The target was a lipocalin-like domain-containing protein from Flavobacteriaceae.

Target sequence: MKKPILFLALASMVAFTNCSKDDDDTDPIVGTWVSESSITPEGGETTTYKDIWIFEEDHTGAYTDTTNGQVNRETDFIWTKTDEGYEVDYAEEGVRNNETFTIGELLGETTLEKGGALIAMKE

Starting antibody Fv, with heavy (HC) and light (LC) chains each numbered sequentially: VH: EVQLVQSGAEVKKPGSSVKVSCKASGYTFDRYFIHWVRQAPGQGLEWIGEILTDAGYINYNQKFKDRATLTVDKSTSTAYMELSSLRSEDTAVYYCARNLFKNPFLSIPAIWGQGTLVTVSS VL: DIQMTQSPSSVSASVGDRVTITCKASQGINRYLAWYQQKPGKSPKLLIYAAGNLQSGVPSRFSDSGSGTDFTLTISSLQPEDFATYFCQQYYELPYTFGGGTKVEIK

A model of the two together, with the target as the first chain:
Amino acid sequence: MKKPILFLALASMVAFTNCSKDDDDTDPIVGTWVSESSITPEGGETTTYKDIWIFEEDHTGAYTDTTNGQVNRETDFIWTKTDEGYEVDYAEEGVRNNETFTIGELLGETTLEKGGALIAMKE
Amino acid sequence: EVQLVQSGAEVKKPGSSVKVSCKASGYTFDRYFIHWVRQAPGQGLEWIGEILTDAGYINYNQKFKDRATLTVDKSTSTAYMELSSLRSEDTAVYYCARNLFKNPFLSIPAIWGQGTLVTVSS
Amino acid sequence: DIQMTQSPSSVSASVGDRVTITCKASQGINRYLAWYQQKPGKSPKLLIYAAGNLQSGVPSRFSDSGSGTDFTLTISSLQPEDFATYFCQQYYELPYTFGGGTKVEIK
């Protein structure tokens, strides 16, 4: 049986180690952000839609879009903090367009927002 | 069975205010955005704002921010939109609409009230 | 604000015709687009949201396509009850905005 084998590319490791000497504070974007929405038609079963963003400290991340736990679309991304917010550059064209997020708050929960619109909440 | 029933038509003079009510029934009122959208005669739709009924979280279209006030009364399952300093171009049908999803994500007006005609004339 | 430009502004069609309506966003909105139907004197009715999710009770002759900036609503075989005005709406960023509408009229 084929197993997915994830190997880190060694050719670029020097650049990453030189970039890691900032401060010890974790950027508030780092973590898992979830948008979950459900619809139950009359007399039918519930359908649950999930969008999940995972932001890593090393400025990488992953986006996944599911219906009832089944993956519809997924892509890795890189992120950059700028004056305008968190720019996200998705690796797979056609899965999701590049965008800039900001962080907000709703009822004491931390929110991921785009142009003021609520996109997800931090888990 | 989900219904949004709005208050009746109103005729107003320029400079006055109007408060439109939107009573919800057939679902648990909490945790749904209620949207407010207007439509001038023979024209398209214009989003005014949204209010999350559980949290008092409110987003306004900047165009209306200084004149529009969105409120809810959870005890009566009723949302309100008040528009002040009325002018003739505010003549429109005002709709409330419940969000498609229960939760603050994905703001999609889905279940609409019948509309309230507000006529502003001297 | 993200502007939504619909075309055509009106179309004359017969029962059984295939009707295509386009909606263009002034910037990328991914799949955060909804389509509404409105008949004279009635409230808008949600048809489709987020890349082809039909609202409950909407006939399968309605479909949409697109991502990013260019979107299309298609009625595969027009029925008498489909003569109405159709609006697109973006829900990607505030303020949420609607297209100007496309009136589908009987020929």

All structures and binding effects described here came from computation, not measurement.

The first trial made the replacement LC Y32A, removing a CDR-L1 tyrosine that hydrogen-bonded to target Arg96. Recognition of the target was predicted to deteriorate. No reliable pose emerged, but alanine presumably lacked the reach and the polar tip to engage the arginine.

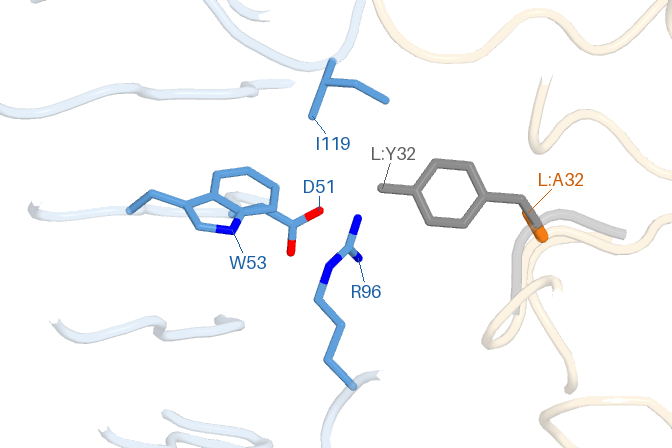
LC Y32A near target Asp51 and Arg96, with the old side chain gray, the new one orange and target residues blue. Dashes in these pictures mark polar contacts in a single prediction; a bond that most other predictions lack is treated as absent in the text.

LC E93D shortened a CDR-L3 glutamate that formed a salt bridge with target Lys114. The model estimated that binding hardly changed, and the starting design remained the incumbent. Aspartate kept the bridge, probably because the flexible lysine could accommodate either length.

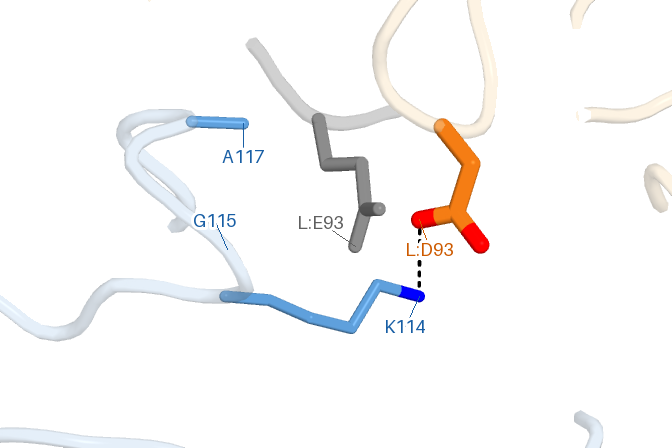
LC E93D beside target Lys114, Gly115 and Ala117.

HC F105S replaced a CDR-H3 phenylalanine that lay against target strand residues Ser35, Leu118, Ile119, Ala120 and Met121. The computed outcome was a greatly destabilized complex. The pose was uncertain, but a small polar residue likely left this mostly nonpolar patch uncovered.

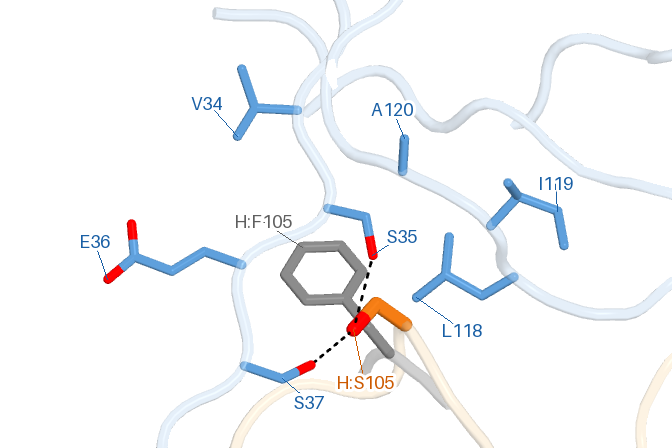
HC F105S with target Ser35, Leu118, Ile119 and Ala120.

HC F105N exchanged the same ring for a short amide. This was predicted to weaken binding severely. Asparagine could not be placed with confidence, and its polar group was probably a poor partner for the hydrophobic side chains.

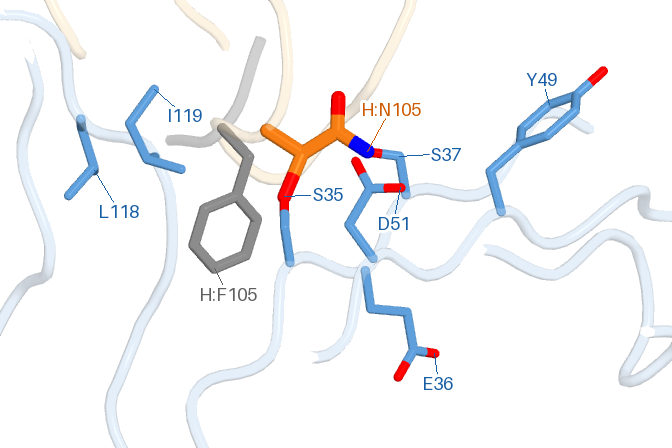
HC F105N near target Ser35, Ser37, Leu118 and Ile119.

HC F105Q offered that patch a longer amide. The target was expected to be held far more weakly. Although the new contacts were unresolved, extra reach apparently did not substitute for an aromatic face.

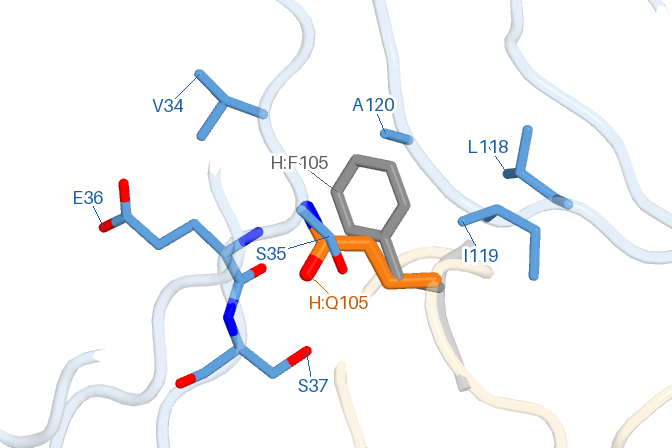
HC F105Q, laid onto the incumbent's pose, with target Ser35, Leu118 and Ile119.

HC F105R put a long, charged side chain in the ring's place. In the model, this variant seemed to bind much less strongly than the incumbent. It too lacked a dependable pose. Together, the replacements suggested that the site needed nonpolar surface as well as size.

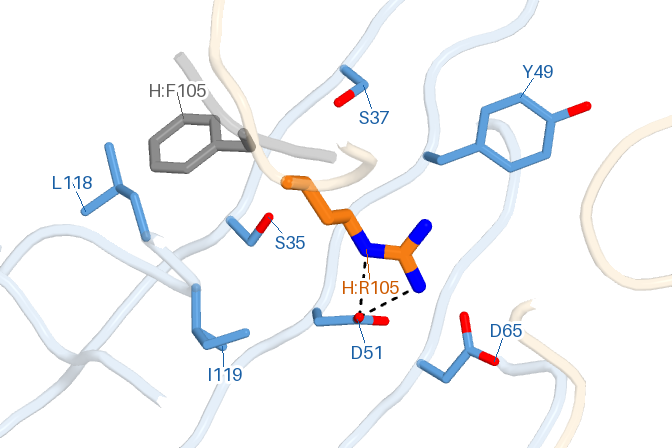
HC F105R among target Ser35, Asp51, Leu118 and Ile119.

The next trial combined HC F101L and HC L106Y in CDR-H3. HC Phe101 had rested on target Ser37, Ile39 and Tyr49, while HC Leu106 only grazed Ser37. Predicted recognition deteriorated sharply, with no trustworthy structure to explain it. Lost aromatic packing or crowding by the tyrosine could each have been responsible.

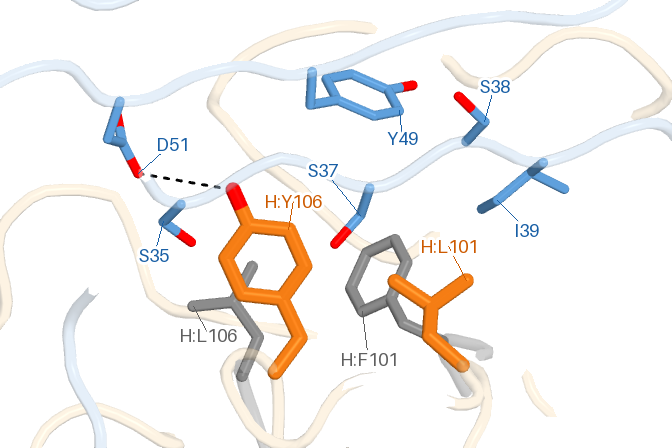
HC F101L and HC L106Y with target Ser37, Ile39 and Tyr49.

LC Y32I substituted a branched hydrocarbon for the tyrosine bonded to target Arg96. The model estimated that binding was greatly diminished, and it gave no convincing pose. Isoleucine, like alanine, could not supply the hydrogen bond, and an awkward fit may have explained its larger penalty.

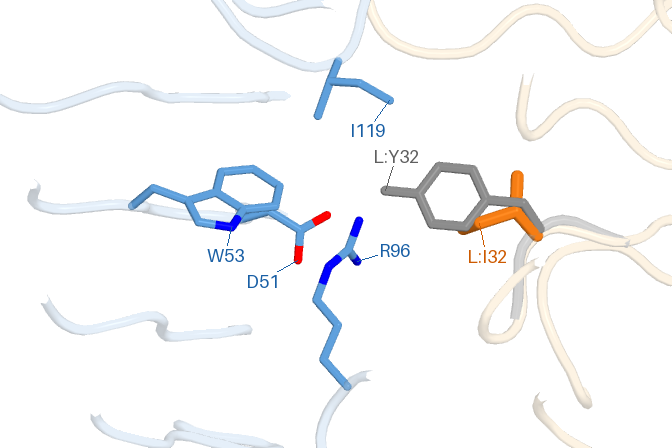
LC Y32I, laid onto the incumbent's pose, near target Asp51, Trp53 and Arg96.

LC N30Y and LC Y32F were made together. LC Asn30 had touched target Asn97 and hydrogen-bonded to its backbone, next to the bond from LC Tyr32 to target Arg96. The computed outcome was a less stable complex. The new tyrosine lay against target Arg73 and Val95, the phenylalanine merely brushed target Asp51 and Arg96, and the LC Gly28 backbone gained a bond to Asn97. These contacts apparently did not repay the lost hydrogen bonds, though neither replacement could be blamed alone.

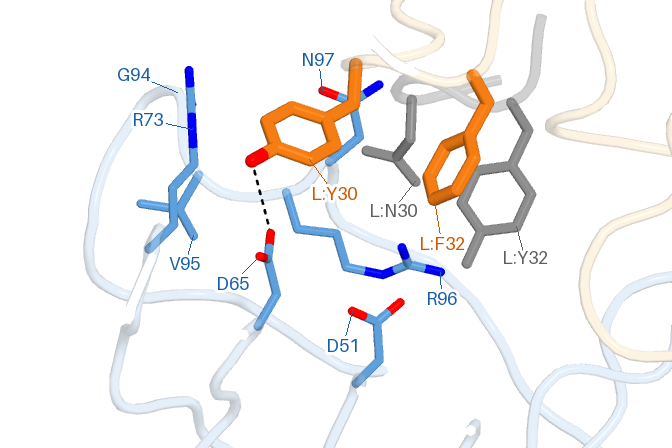
LC N30Y and LC Y32F with target Arg73, Val95, Arg96 and Asn97.

LC Y92V removed a CDR-L3 tyrosine that hydrogen-bonded to target Glu99 and leaned on target Lys114. It weakened predicted binding considerably. The geometry was left in doubt, but short, nonpolar valine probably offered little to either charged residue.

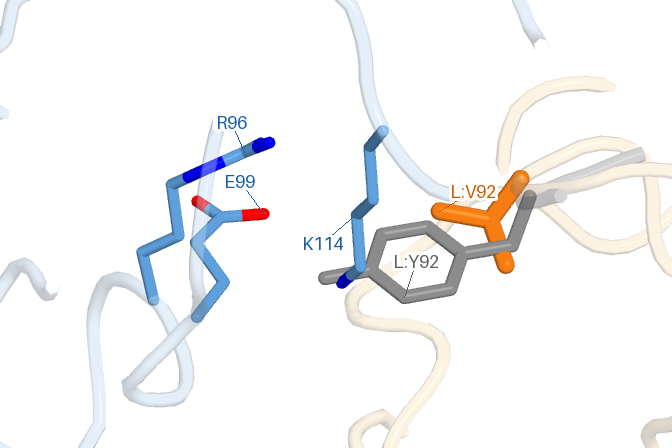
LC Y92V beside target Arg96, Glu99 and Lys114.

HC L106S was paired with LC Y32F, altering the faint contact with target Ser37 and the bond to target Arg96. The target was expected to be held about equally tightly, so the incumbent stayed. The serine hydrogen-bonded to Ser37, while the phenylalanine scarcely reached target Asp51 and Arg96. LC Gly28 and Asn30 gained bonds to target Asn97 and Val95, respectively, and HC Asn103 lost its bond to the target Glu36 backbone. Gains and losses may have cancelled.

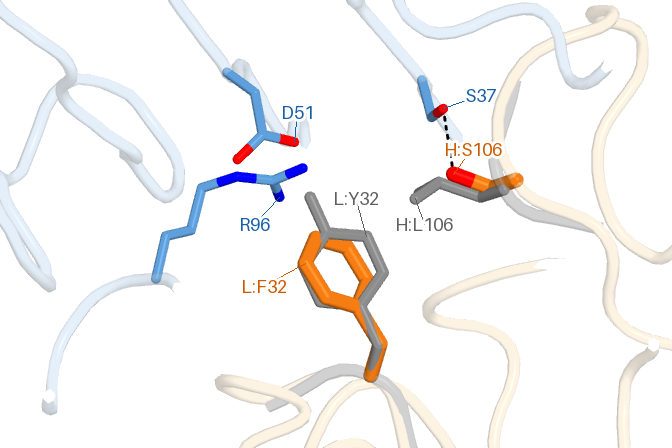
HC L106S and LC Y32F with target Ser37, Asp51 and Arg96, the old binder laid onto the new pose.

HC Y57R replaced a CDR-H2 tyrosine that sat against target Leu106. In the model, this variant appeared to bind more strongly than the incumbent, and it took its place. Arginine formed a salt bridge with target Glu113, hydrogen-bonded to the target backbone at Glu105 and Gly116, and lay along Leu118. HC Ala55 now met target Leu106, while LC Gly28 and Tyr92 gained bonds to target Asn97 and Lys114, respectively. A long, positive hydrogen-bond donor likely suited this cluster of carboxylate and carbonyl oxygens.

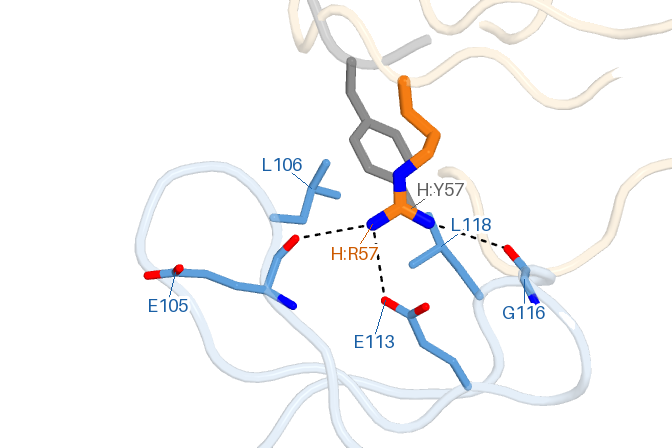
HC Y57R among target Glu105, Leu106, Glu113, Gly116 and Leu118.

On that background, LC R31Y removed a CDR-L1 arginine that pressed against target Arg73 despite their like charges. Recognition was predicted to continue essentially unaltered, and the replacement was not kept. Tyrosine contacted target Asp65 and Arg73, but LC Tyr92 lost its hydrogen bonds and LC Asn30 its packing with target Asn97, perhaps offsetting any relief from repulsion.

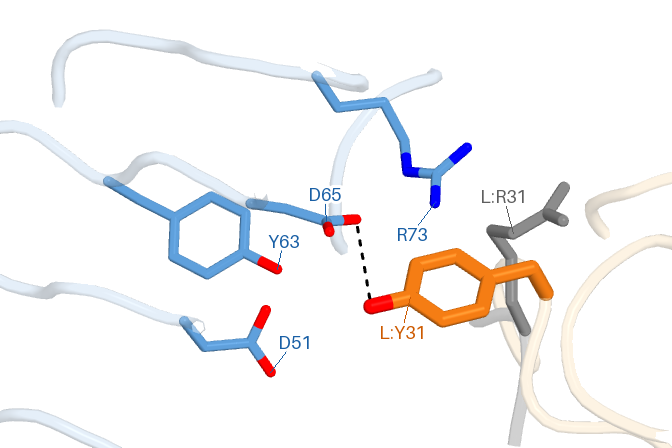
LC R31Y near target Asp65 and Arg73.

LC Y32F was then tried alone, deleting the hydroxyl of a tyrosine that both bonded to and rested on target Arg96. The model estimated that binding diminished. Phenylalanine only skimmed target Asp51 and Arg96. LC Arg31 gained a salt bridge to target Asp65, but LC Asn30 and Tyr92 lost contacts. The hydroxyl thus seemed important, possibly in steadying its neighbours too.

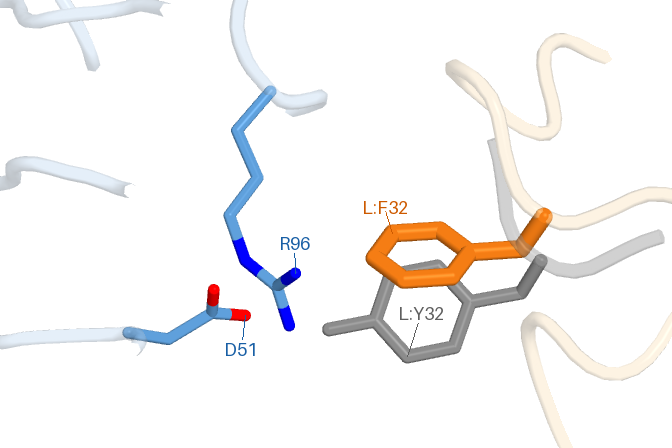
LC Y32F beside target Asp51 and Arg96.

HC N103S shortened a CDR-H3 asparagine that, in the incumbent, made only marginal contact with target Glu36. The computed outcome was a more stable complex, and the replacement was carried forward. Serine hydrogen-bonded to target Ser37 and HC Pro104 settled against target Leu106, although LC Tyr92 lost its bond to target Lys114. The smaller residue probably let the loop fit the strand more closely.

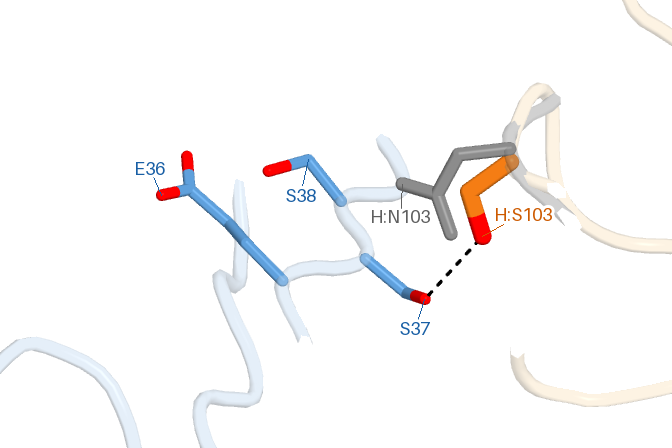
HC N103S with target Glu36, Ser37 and Ser38.

LC Y92D and LC L94V came together in CDR-L3, where the tyrosine had engaged target Glu99 and Lys114 and the leucine had covered target Gly116 and Ala117. The pair improved predicted binding and joined the incumbent. Aspartate took over the Lys114 salt bridge from LC Glu93. Valine touched Gly116 and made a backbone-to-backbone hydrogen bond with target Gly115, while HC Asn59 gained a bond to the Gly116 backbone. Better charge pairing and a closer fit to this target loop may both have helped, but the replacements were not tested separately.

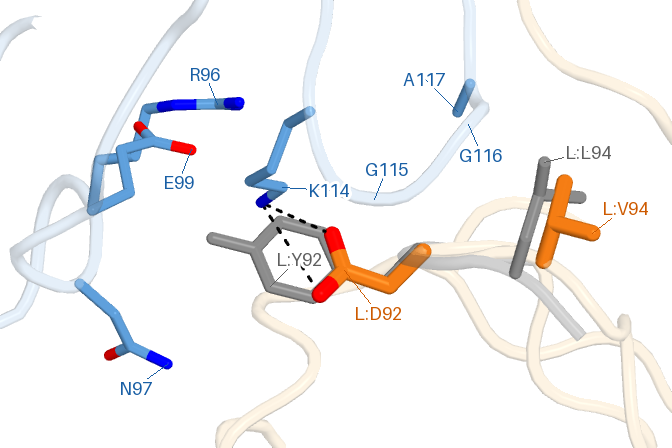
LC Y92D and LC L94V with target Glu99, Lys114, Gly115 and Gly116.

HC N59P replaced the CDR-H2 asparagine newly bonded to target Gly116. The target was expected to be held far more weakly, and the incumbent stood. Proline hardly met Gly116, while HC Ala55 lost its packing with target Leu107, as did LC Arg31 with target Arg73. Unable to donate a hydrogen bond, proline may also have distorted the binder's backbone.

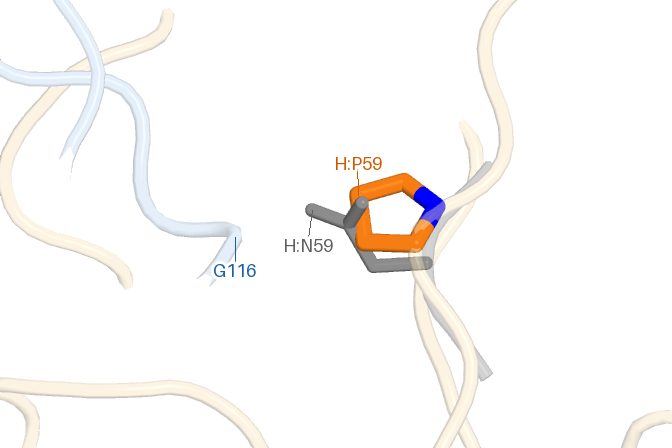
HC N59P beside target Gly116.

The best design carried HC Y57R, HC N103S, LC Y92D and LC L94V, and was predicted to bind far better than the starting antibody.

Final sequence: VH: EVQLVQSGAEVKKPGSSVKVSCKASGYTFDRYFIHWVRQAPGQGLEWIGEILTDAGRINYNQKFKDRATLTVDKSTSTAYMELSSLRSEDTAVYYCARNLFKSPFLSIPAIWGQGTLVTVSS VL: DIQMTQSPSSVSASVGDRVTITCKASQGINRYLAWYQQKPGKSPKLLIYAAGNLQSGVPSRFSDSGSGTDFTLTISSLQPEDFATYFCQQYDEVPYTFGGGTKVEIK

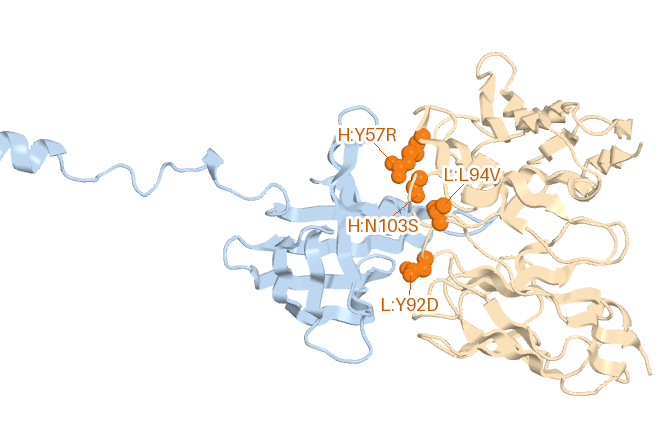
The final complex, with the target pale blue, the binder pale orange and the side chains that differ from the start as orange spheres.

The predictions favored a binder with nonpolar packing on the target's strands and well-placed polar groups around it. HC Phe105 covered target Leu118 through Met121, and HC Phe101 covered target Ile39 and Tyr49, although the latter ring was changed only in a pair. The preferred polar partners were arginine at HC 57 for target Glu113, serine at HC 103 for target Ser37, asparagine at HC 59 for the target Gly116 backbone, and tyrosine at LC 32 for target Arg96. Target Lys114 was best served by aspartate at LC 92, accompanied by valine at LC 94.

LC 31 and LC 93 tolerated the replacements tried. The predictions argued against polar or charged residues at HC 105, loss of the hydroxyl or ring at LC 32, valine at LC 92, and proline at HC 59.